# Side-chain replacements in a minibinder against an HK97 gp10 family phage protein

The binder covers a surface with two main parts: an exposed β-strand edge, and adjoining helices whose nonpolar side chains are bordered by charged ones. This surface belongs to an HK97 gp10 family phage protein from *Paraburkholderia*. The 80-residue minibinder meets it with two strands and two helices.

Target sequence: MERAVAELDVAYAAAMETGAILVTAEAKAEFGHYQREDMGPLTPWAELKDETKQEHIQAIVDGEAADDAGPNTPLLVKGGLRDSVEHESDARQFIVGSESEIMVYQEEGTPEGIPPRPVLATAMYRHAENIVNIVGQAVEDTLAGKK

Starting binder sequence: RRIAPNMDLIIKGGRAYVQEPKPGADEIRALLKEILKKLYNKLKNAKSKKEKKRAREEFERDIEDLIELVRKIREETLSQ

Modelled complex:
Amino acid sequence: MERAVAELDVAYAAAMETGAILVTAEAKAEFGHYQREDMGPLTPWAELKDETKQEHIQAIVDGEAADDAGPNTPLLVKGGLRDSVEHESDARQFIVGSESEIMVYQEEGTPEGIPPRPVLATAMYRHAENIVNIVGQAVEDTLAGKK
Amino acid sequence: RRIAPNMDLIIKGGRAYVQEPKPGADEIRALLKEILKKLYNKLKNAKSKKEKKRAREEFERDIEDLIELVRKIREETLSQ
């Protein structure tokens, strides 16, 4: 019946939103901390250059740094990139990311010398199993309610 | 690009995409629709209360089989 199919669509949408929230929270929590473990095939985050640490210090002195920023907090100075991470979802998929091109530069690195510091891929890798379980359980529970 | 054995990640314009994580919504919806269509046709064509009861019992088994398929997909995906 159409009600049963609609309930399945609702379950998938809720599972996708839950997965998106989980990945978003993980991605935001990565900012300011070198990501070097539990990354599978992904490149561990490189140490900040001394010049970059000096830029952080200047932002702190100028009162422009986020409360949790320091000289050695990768990807975290004013907090704008972290704050720009957002999500959307529907019954088929979810999207987590930022409209800032800076995210792409950090995720992939550049030939000009920015080393890769994967934020989004790392968050996804760490929660891949959680997402499978969230989706599977939501579907199983919905179908069990139809017996 | 594939980030985990069980999931494809697409990075595009600063965004990560997870499209139809397993078990896939389109596949499971299609299977459920077929089960419901079968039940509807059997109830429509049933000529006795006993035939209607058998149709409902078959539906229950079909739903159990679908749940088991979801569990199997989940297990296979997690084992990657």
């Amino acid at each position: 019946m159409e009600r049963a199919v609609a309930e399945l669509d609702v379950a998938y949408a809720a599972a996708m939103e839950t997965g998106a929230i989980l990945v978003t929270a993980e991605a935001k929590a990565e900012f300011g901390h070198y990501q070097r473990e539990d990354m599978g095939p992904l490149t561990p985050w490189a140490e900040l250059k001394d010049e970059t640490k000096q830029e952080h210090i200047q932002a702190i002195v100028d009162g422009e740094a986020a409360d949790d920023a320091g000289p050695n907090t990768p990807l975290l100075v004013k907090g704008g990139l972290r704050d720009s991470v957002e999500h959307e979802s529907d019954a088929r998929q979810f999207i987590v990311g930022s409209e800032s091109e800076i995210m792409v530069y950090q995720e992939e690195g550049t030939p000009e010398g920015i080393p890769p510091r994967p934020v989004l891929a790392t968050a996804m890798y760490r929660h891949a199993e959680n997402i499978v379980n969230i989706v599977g359980q939501a579907v199983e529970d919905t179908l069990a309610g139809k017996k | 690009r594939r980030i985990a054995p069980n999931m494809d990640l697409i990075i595009k314009g600063g965004r990560a995409y997870v499209q139809e994580p397993k078990p896939g919504a389109d596949e499971i919806r299609a299977l459920l629709k077929e089960i419901l269509k079968k039940l509807y046709n059997k109830l429509k064509n049933a000529k006795s209360k006993k035939e209607k009861k058998r149709a409902r019992e078959e539906f229950e088994r079909d739903i159990e089989d679908l749940i088991e398929l979801v569990r199997k997909i989940r297990e296979e995906t997690l084992s990657q």

All structures and outcomes described here are computational predictions of the interface, not measurements. Each variant is made from the current lead, the best design so far, and compared with it.

## Glu20 to Tyr

Replacing Glu20 with Tyr in the binder's second strand is predicted to improve binding. Glutamate forms a salt bridge and a backbone hydrogen bond with target Arg92. Tyrosine instead pairs its backbone with target Phe94 and lays its ring among Met16, Phe94 and Ile131, a nonpolar patch that plausibly suits it.

The pose also shifts, and binder Gly14 loses its backbone bond to target Ser98, so the gain may reflect more than the ring alone. This variant becomes the current lead.

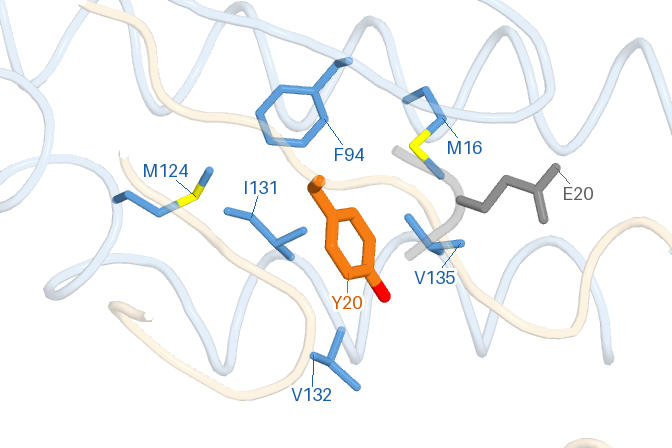
Glu20 to Tyr, with the old binder laid onto the new pose, the old side chain gray, the new one orange, and target residues including Met16, Phe94 and Ile131 blue. The close-ups each come from a single predicted structure, whose polar contacts are dashed; only those that persist from model to model count as bonds in the text.

## Arg74 to Tyr

Arg74 to Tyr, in the binder's second helix, underperforms in silico. Arginine hydrogen-bonds to target Asn133 and Gln137 and forms a salt bridge with Glu140. Tyrosine rests against target Val132, Val135 and Gly136, which apparently does not repay the loss of that polar network.

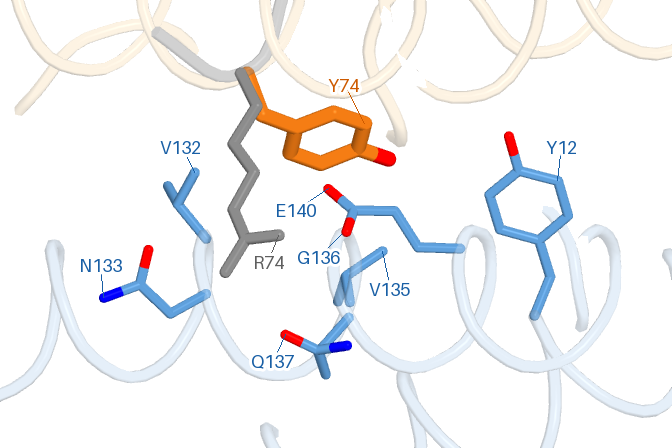
Arg74 to Tyr beside target Val132, Asn133, Gln137 and Glu140.

## Tyr17 to His and Ile67 to Trp

A variant combining Tyr17 to His in the second strand with Ile67 to Trp in the second helix is predicted to bind worse. Histidine keeps the contact with target Ile95. Tryptophan retains target Leu143 and hydrogen-bonds to the Glu140 backbone, but gives up Ala144, while binder Leu32 loses target Leu143. The bulky ring may disturb the fit of the helices, although either replacement could be responsible.

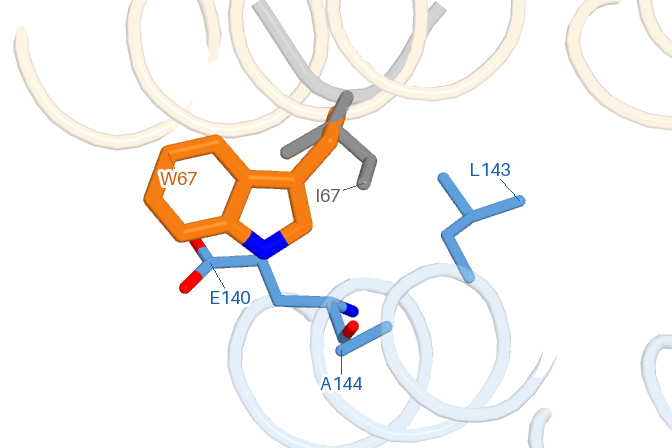
Ile67 to Trp near target Glu140, Leu143 and Ala144.

## Tyr17 to Gln and Arg74 to Tyr

Together, Tyr17 to Gln and Arg74 to Tyr are expected to reduce affinity. Glutamine still meets target Ile95, while tyrosine again forfeits the bonds to target Asn133, Gln137 and Glu140. Because Arg74 to Tyr is unfavorable alone, this result says little about Gln17.

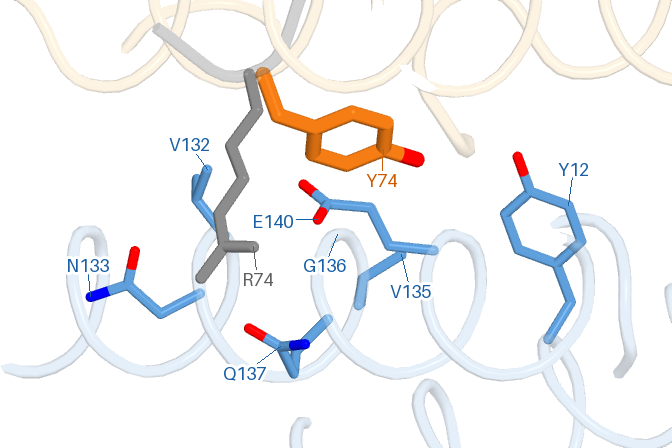
Arg74 to Tyr among target Asn133, Val135, Gln137 and Glu140.

## Pro21 to Ile

Pro21 to Ile, at the end of the second strand, is predicted to be beneficial. Both residues only graze target Arg92 and Gln93, so the contacts do not explain the gain. Isoleucine generally suits a strand better than proline does, which may help. Ile21 is carried forward.

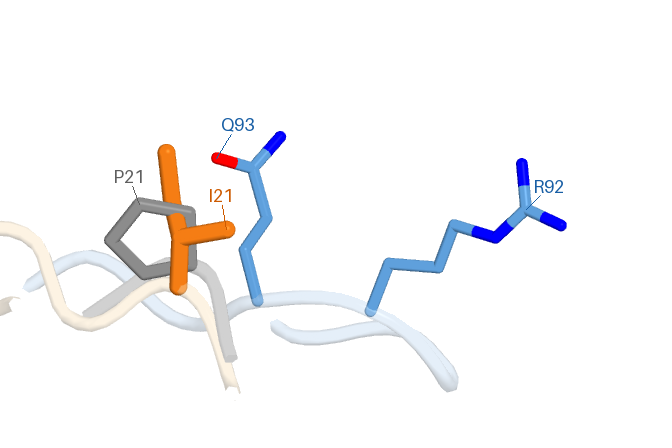
Pro21 to Ile next to target Arg92 and Gln93.

## Leu78 to Thr

Near the end of the second helix, Leu78 to Thr is predicted to impair binding. Leucine spans target Glu129 and Val132, whereas the shorter, more polar threonine reaches only Val132 and probably covers less nonpolar surface.

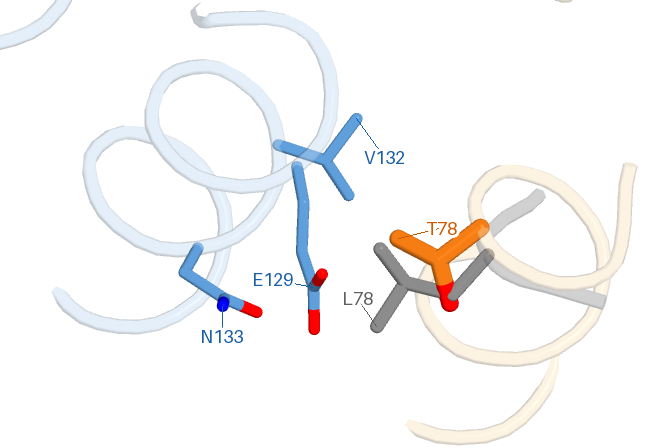
Leu78 to Thr facing target Glu129, Val132 and Asn133.

## Leu78 to Val

Leu78 to Val underperforms the current lead in silico. Valine touches both target Glu129 and Val132, so a lost partner cannot be the reason. Leucine's longer reach, or its greater preference for a helix, could account for both this result and the threonine one.

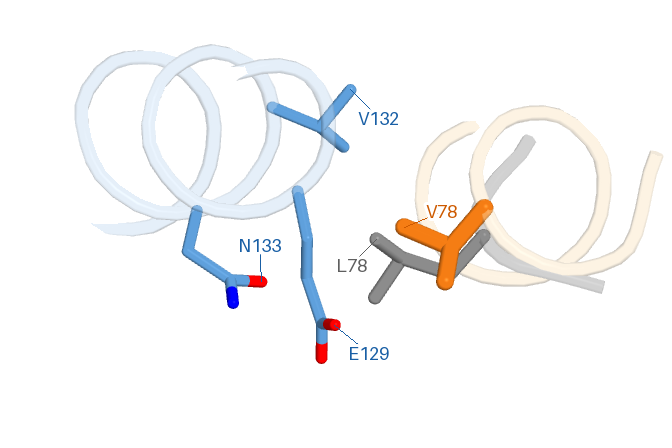
Leu78 to Val facing target Glu129, Val132 and Asn133.

## Tyr40 to Phe and Leu78 to Glu

Pairing Tyr40 to Phe, in the first helix, with Leu78 to Glu is predicted to be deleterious. Phenylalanine preserves the contact with target Met1. Glutamate keeps target Val132 but loses Glu129, whose like charge may repel it. The single replacements make position 78 the likelier cause, though this pair does not isolate it.

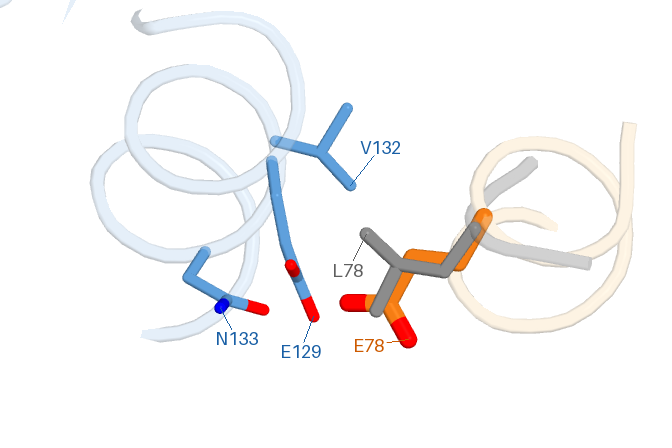
Leu78 to Glu beside target Glu129, Val132 and Asn133.

## Ala25 to Leu and Tyr40 to Glu

Ala25 to Leu and Tyr40 to Glu, both in the first helix, are predicted to be neutral together. Leucine reaches target Tyr12 and Arg92, where alanine only brushes Tyr12, but glutamate largely gives up tyrosine's contact with target Met1. The effects may cancel or may both be small, and the current lead stays.

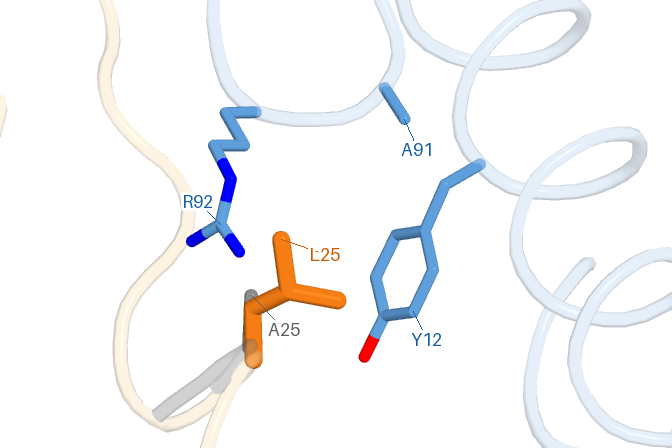
Ala25 to Leu near target Tyr12, Ala91 and Arg92.

## Tyr20 to Leu and Leu36 to Phe

Tyr20 to Leu, with Leu36 to Phe in the first helix, leaves predicted binding about the same. Leu20 loses target Ile131 but retains Met16, Phe94 and the backbone bond. Phe36 meets target Met1 and Ala4 as its predecessor does. An aromatic ring at position 20 thus seems dispensable, at least in this pairing. Neither replacement is kept.

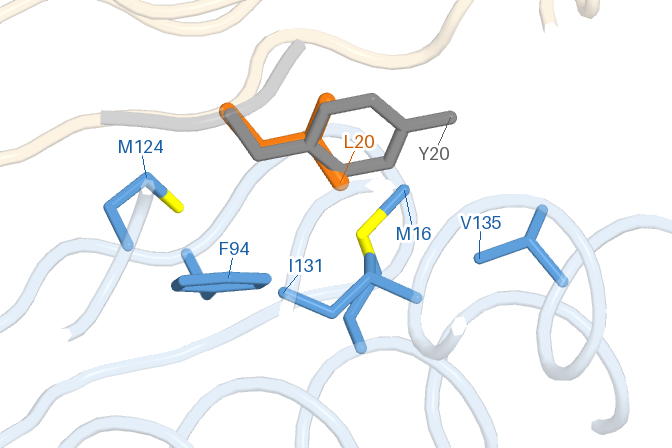
Tyr20 to Leu among target Met16, Phe94 and Ile131.

## Arg1 to Met and Arg15 to Lys

With Arg1 to Met at the amino terminus and Arg15 to Lys in the second strand, the binder roughly matches the current lead in silico. Methionine settles against target Leu42, which arginine scarcely reaches, and lysine adds a salt bridge to the existing contact with target Glu99. These additions bring no clear benefit and are not retained.

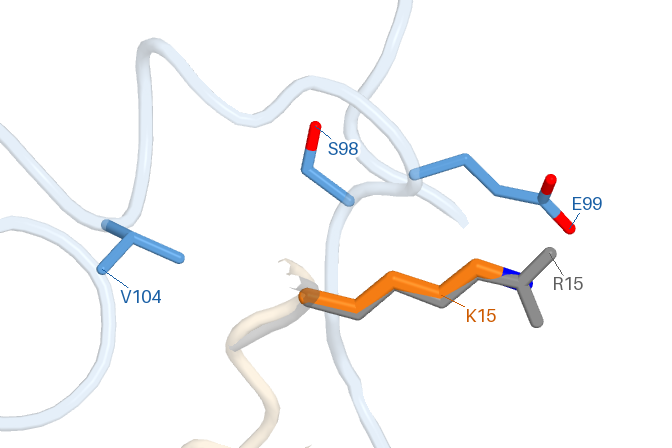
Arg15 to Lys near target Ser98, Glu99 and Val104.

## Ile3 to Ala

Ile3 to Ala, in the binder's opening loop, is expected to reduce affinity. Isoleucine lies against Ala121, Met124 and Tyr125 on a target helix. Alanine's methyl group hardly reaches this patch, suggesting that the loop needs a larger nonpolar anchor.

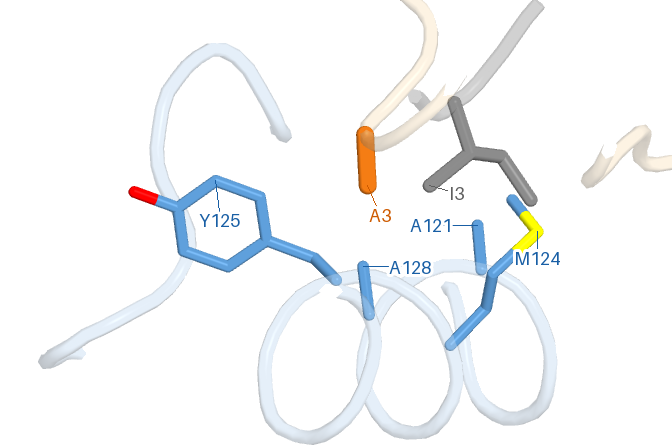
Ile3 to Ala opposite target Ala121, Met124 and Tyr125.

## Tyr20 to Trp

The Tyr20 to Trp variant is predicted to bind worse. Tryptophan keeps tyrosine's partners and adds target Met124, Val132 and Val135. However, binder Ile3 loses target Met124, and binder Met7 loses target Ile131. The larger ring appears to gain its contacts by crowding out other parts of the binder.

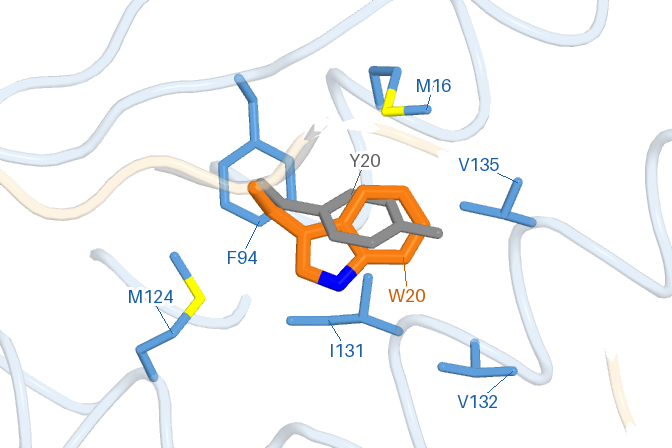
Tyr20 to Trp among target Met16, Phe94, Met124, Ile131 and Val135.

## Lys22 to Met and Tyr40 to Glu

Lys22 to Met, in the loop after the second strand, combined with Tyr40 to Glu outperforms the current lead in silico. Lysine lies along target Tyr12, Met16 and Arg92 and hydrogen-bonds to the Ala91 backbone. Methionine keeps Tyr12 and the backbone pairing with Arg92 but turns toward target Val135 and Val139, which suit an uncharged chain.

Glu40 withdraws from target Met1, which binder Lys37 now touches. Since Glu40 also appears in a neutral pair, methionine is a plausible source of the gain, but neither is tested alone. Both are carried forward.

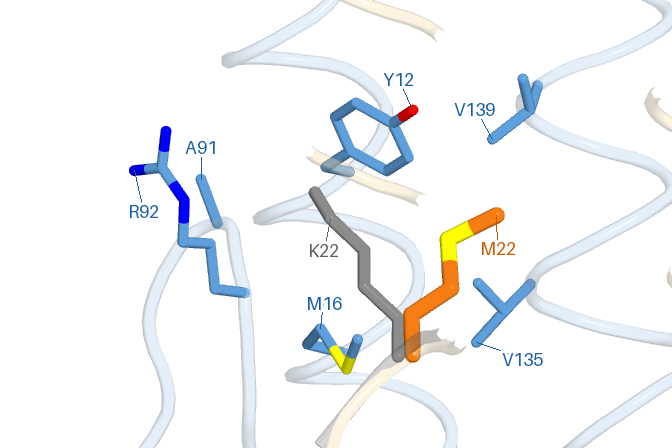
Lys22 to Met between target Tyr12, Arg92, Val135 and Val139.

## Leu78 to Ser

Leu78 to Ser is predicted to impair binding. Serine loses target Glu129 and only skims Val132, and binder Arg74 loses some contact with target Asn133 and Gln137. Leucine may therefore help seat this whole end of the helix.

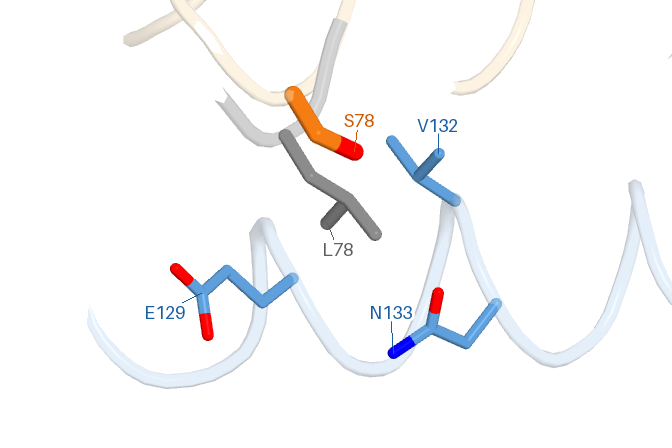
Leu78 to Ser opposite target Glu129, Val132 and Asn133.

## Met7 to Ala and Gln19 to Arg

Met7 to Ala in the first strand and Gln19 to Arg in the second are jointly predicted to be neutral. Alanine keeps target Met124 but loses Ala128 and Ile131. Arginine lies across target Gln93 and Ile95 without glutamine's hydrogen bond to Gln93. New contacts elsewhere, such as binder Tyr20 with target Met124, may compensate. The current lead is unchanged.

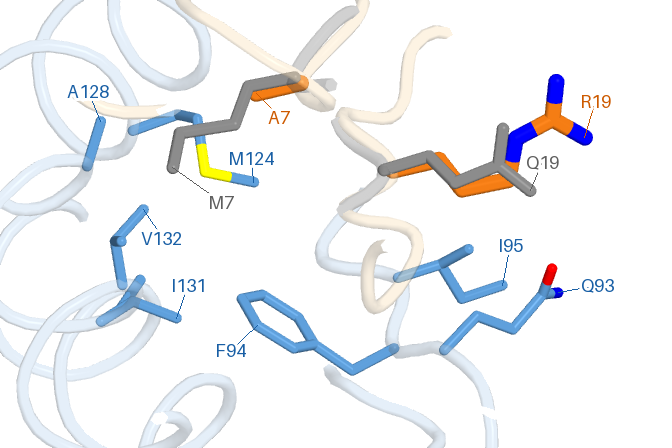
Gln19 to Arg and Met7 to Ala with target Gln93, Ile95, Met124, Ala128 and Ile131.

## Arg15 to Lys

On its own, Arg15 to Lys has little effect on predicted binding and is not kept. Both side chains touch target Glu99, though here only arginine forms the salt bridge. The earlier pair shows the reverse, so this bridge seems to matter little.

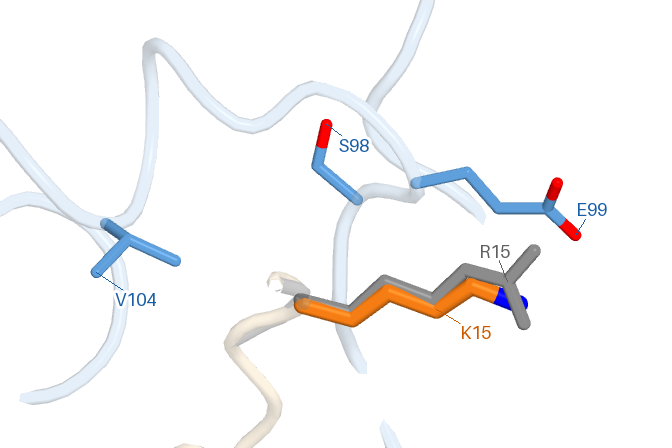
Arg15 to Lys alongside target Ser98, Glu99 and Val104.

## Glu64 to Asp and Arg71 to Tyr

Glu64 to Asp and Arg71 to Tyr, both in the second helix, are together expected to enhance affinity. The shorter aspartate keeps the salt bridge to target Lys147 and now also nestles against it. Tyrosine surrenders arginine's salt bridge to target Glu140 and makes little contact there. The contacts do not clearly explain the gain, and neither replacement can be credited alone. Both are kept.

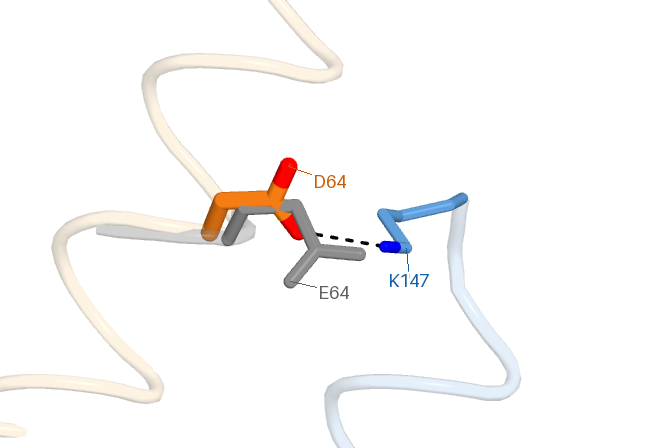
Glu64 to Asp beside target Lys147.

## The resulting design and what the target favors

The best design carries Glu20 to Tyr, Pro21 to Ile, Lys22 to Met, Tyr40 to Glu, Glu64 to Asp and Arg71 to Tyr. It is predicted to bind far better than the start, and its interface is modelled with confidence.

Final binder sequence: RRIAPNMDLIIKGGRAYVQYIMPGADEIRALLKEILKKLENKLKNAKSKKEKKRAREEFERDIDDLIELVYKIREETLSQ

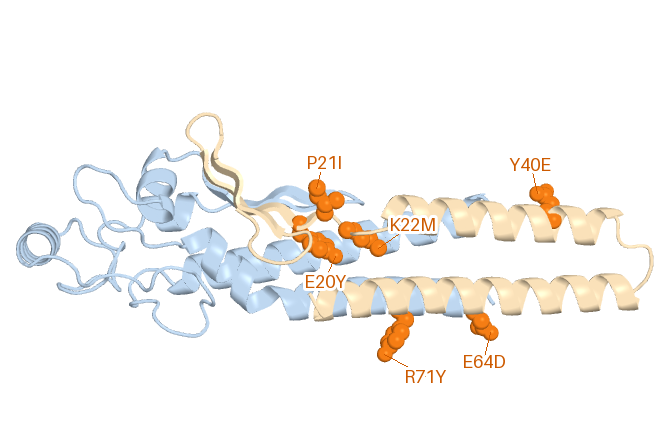
The whole final complex, with the target pale blue, the binder pale orange and side chains that differ from the start as orange spheres.

The predictions favor a binder that pairs with the target's strand edge, with the backbones of binder residues 16, 18, 20 and 22 bonded to target Ser98, Val96, Phe94 and Arg92, respectively. Binder position 20 suits a largely nonpolar side chain, tyrosine or perhaps leucine, against target Met16 and Phe94. Isoleucine is preferred to proline at 21 and to alanine at 3. Methionine at 22 is favored in combination with Glu40.

Along the binder's second helix, the predictions favor Arg74 for the polar cluster of target Asn133, Gln137 and Glu140, and Leu78 over target Glu129 and Val132. Binder Ile67 is worth keeping against target Leu143 and Ala144, although the evidence for it, as for Asp64 and Tyr71, comes only from paired replacements.

The predictions argue against tryptophan at 20, tyrosine at 74, and shorter or polar residues at 78. Overall, they favor nonpolar side chains large enough to reach the target without displacing their neighbors, together with an intact polar network around binder Arg74.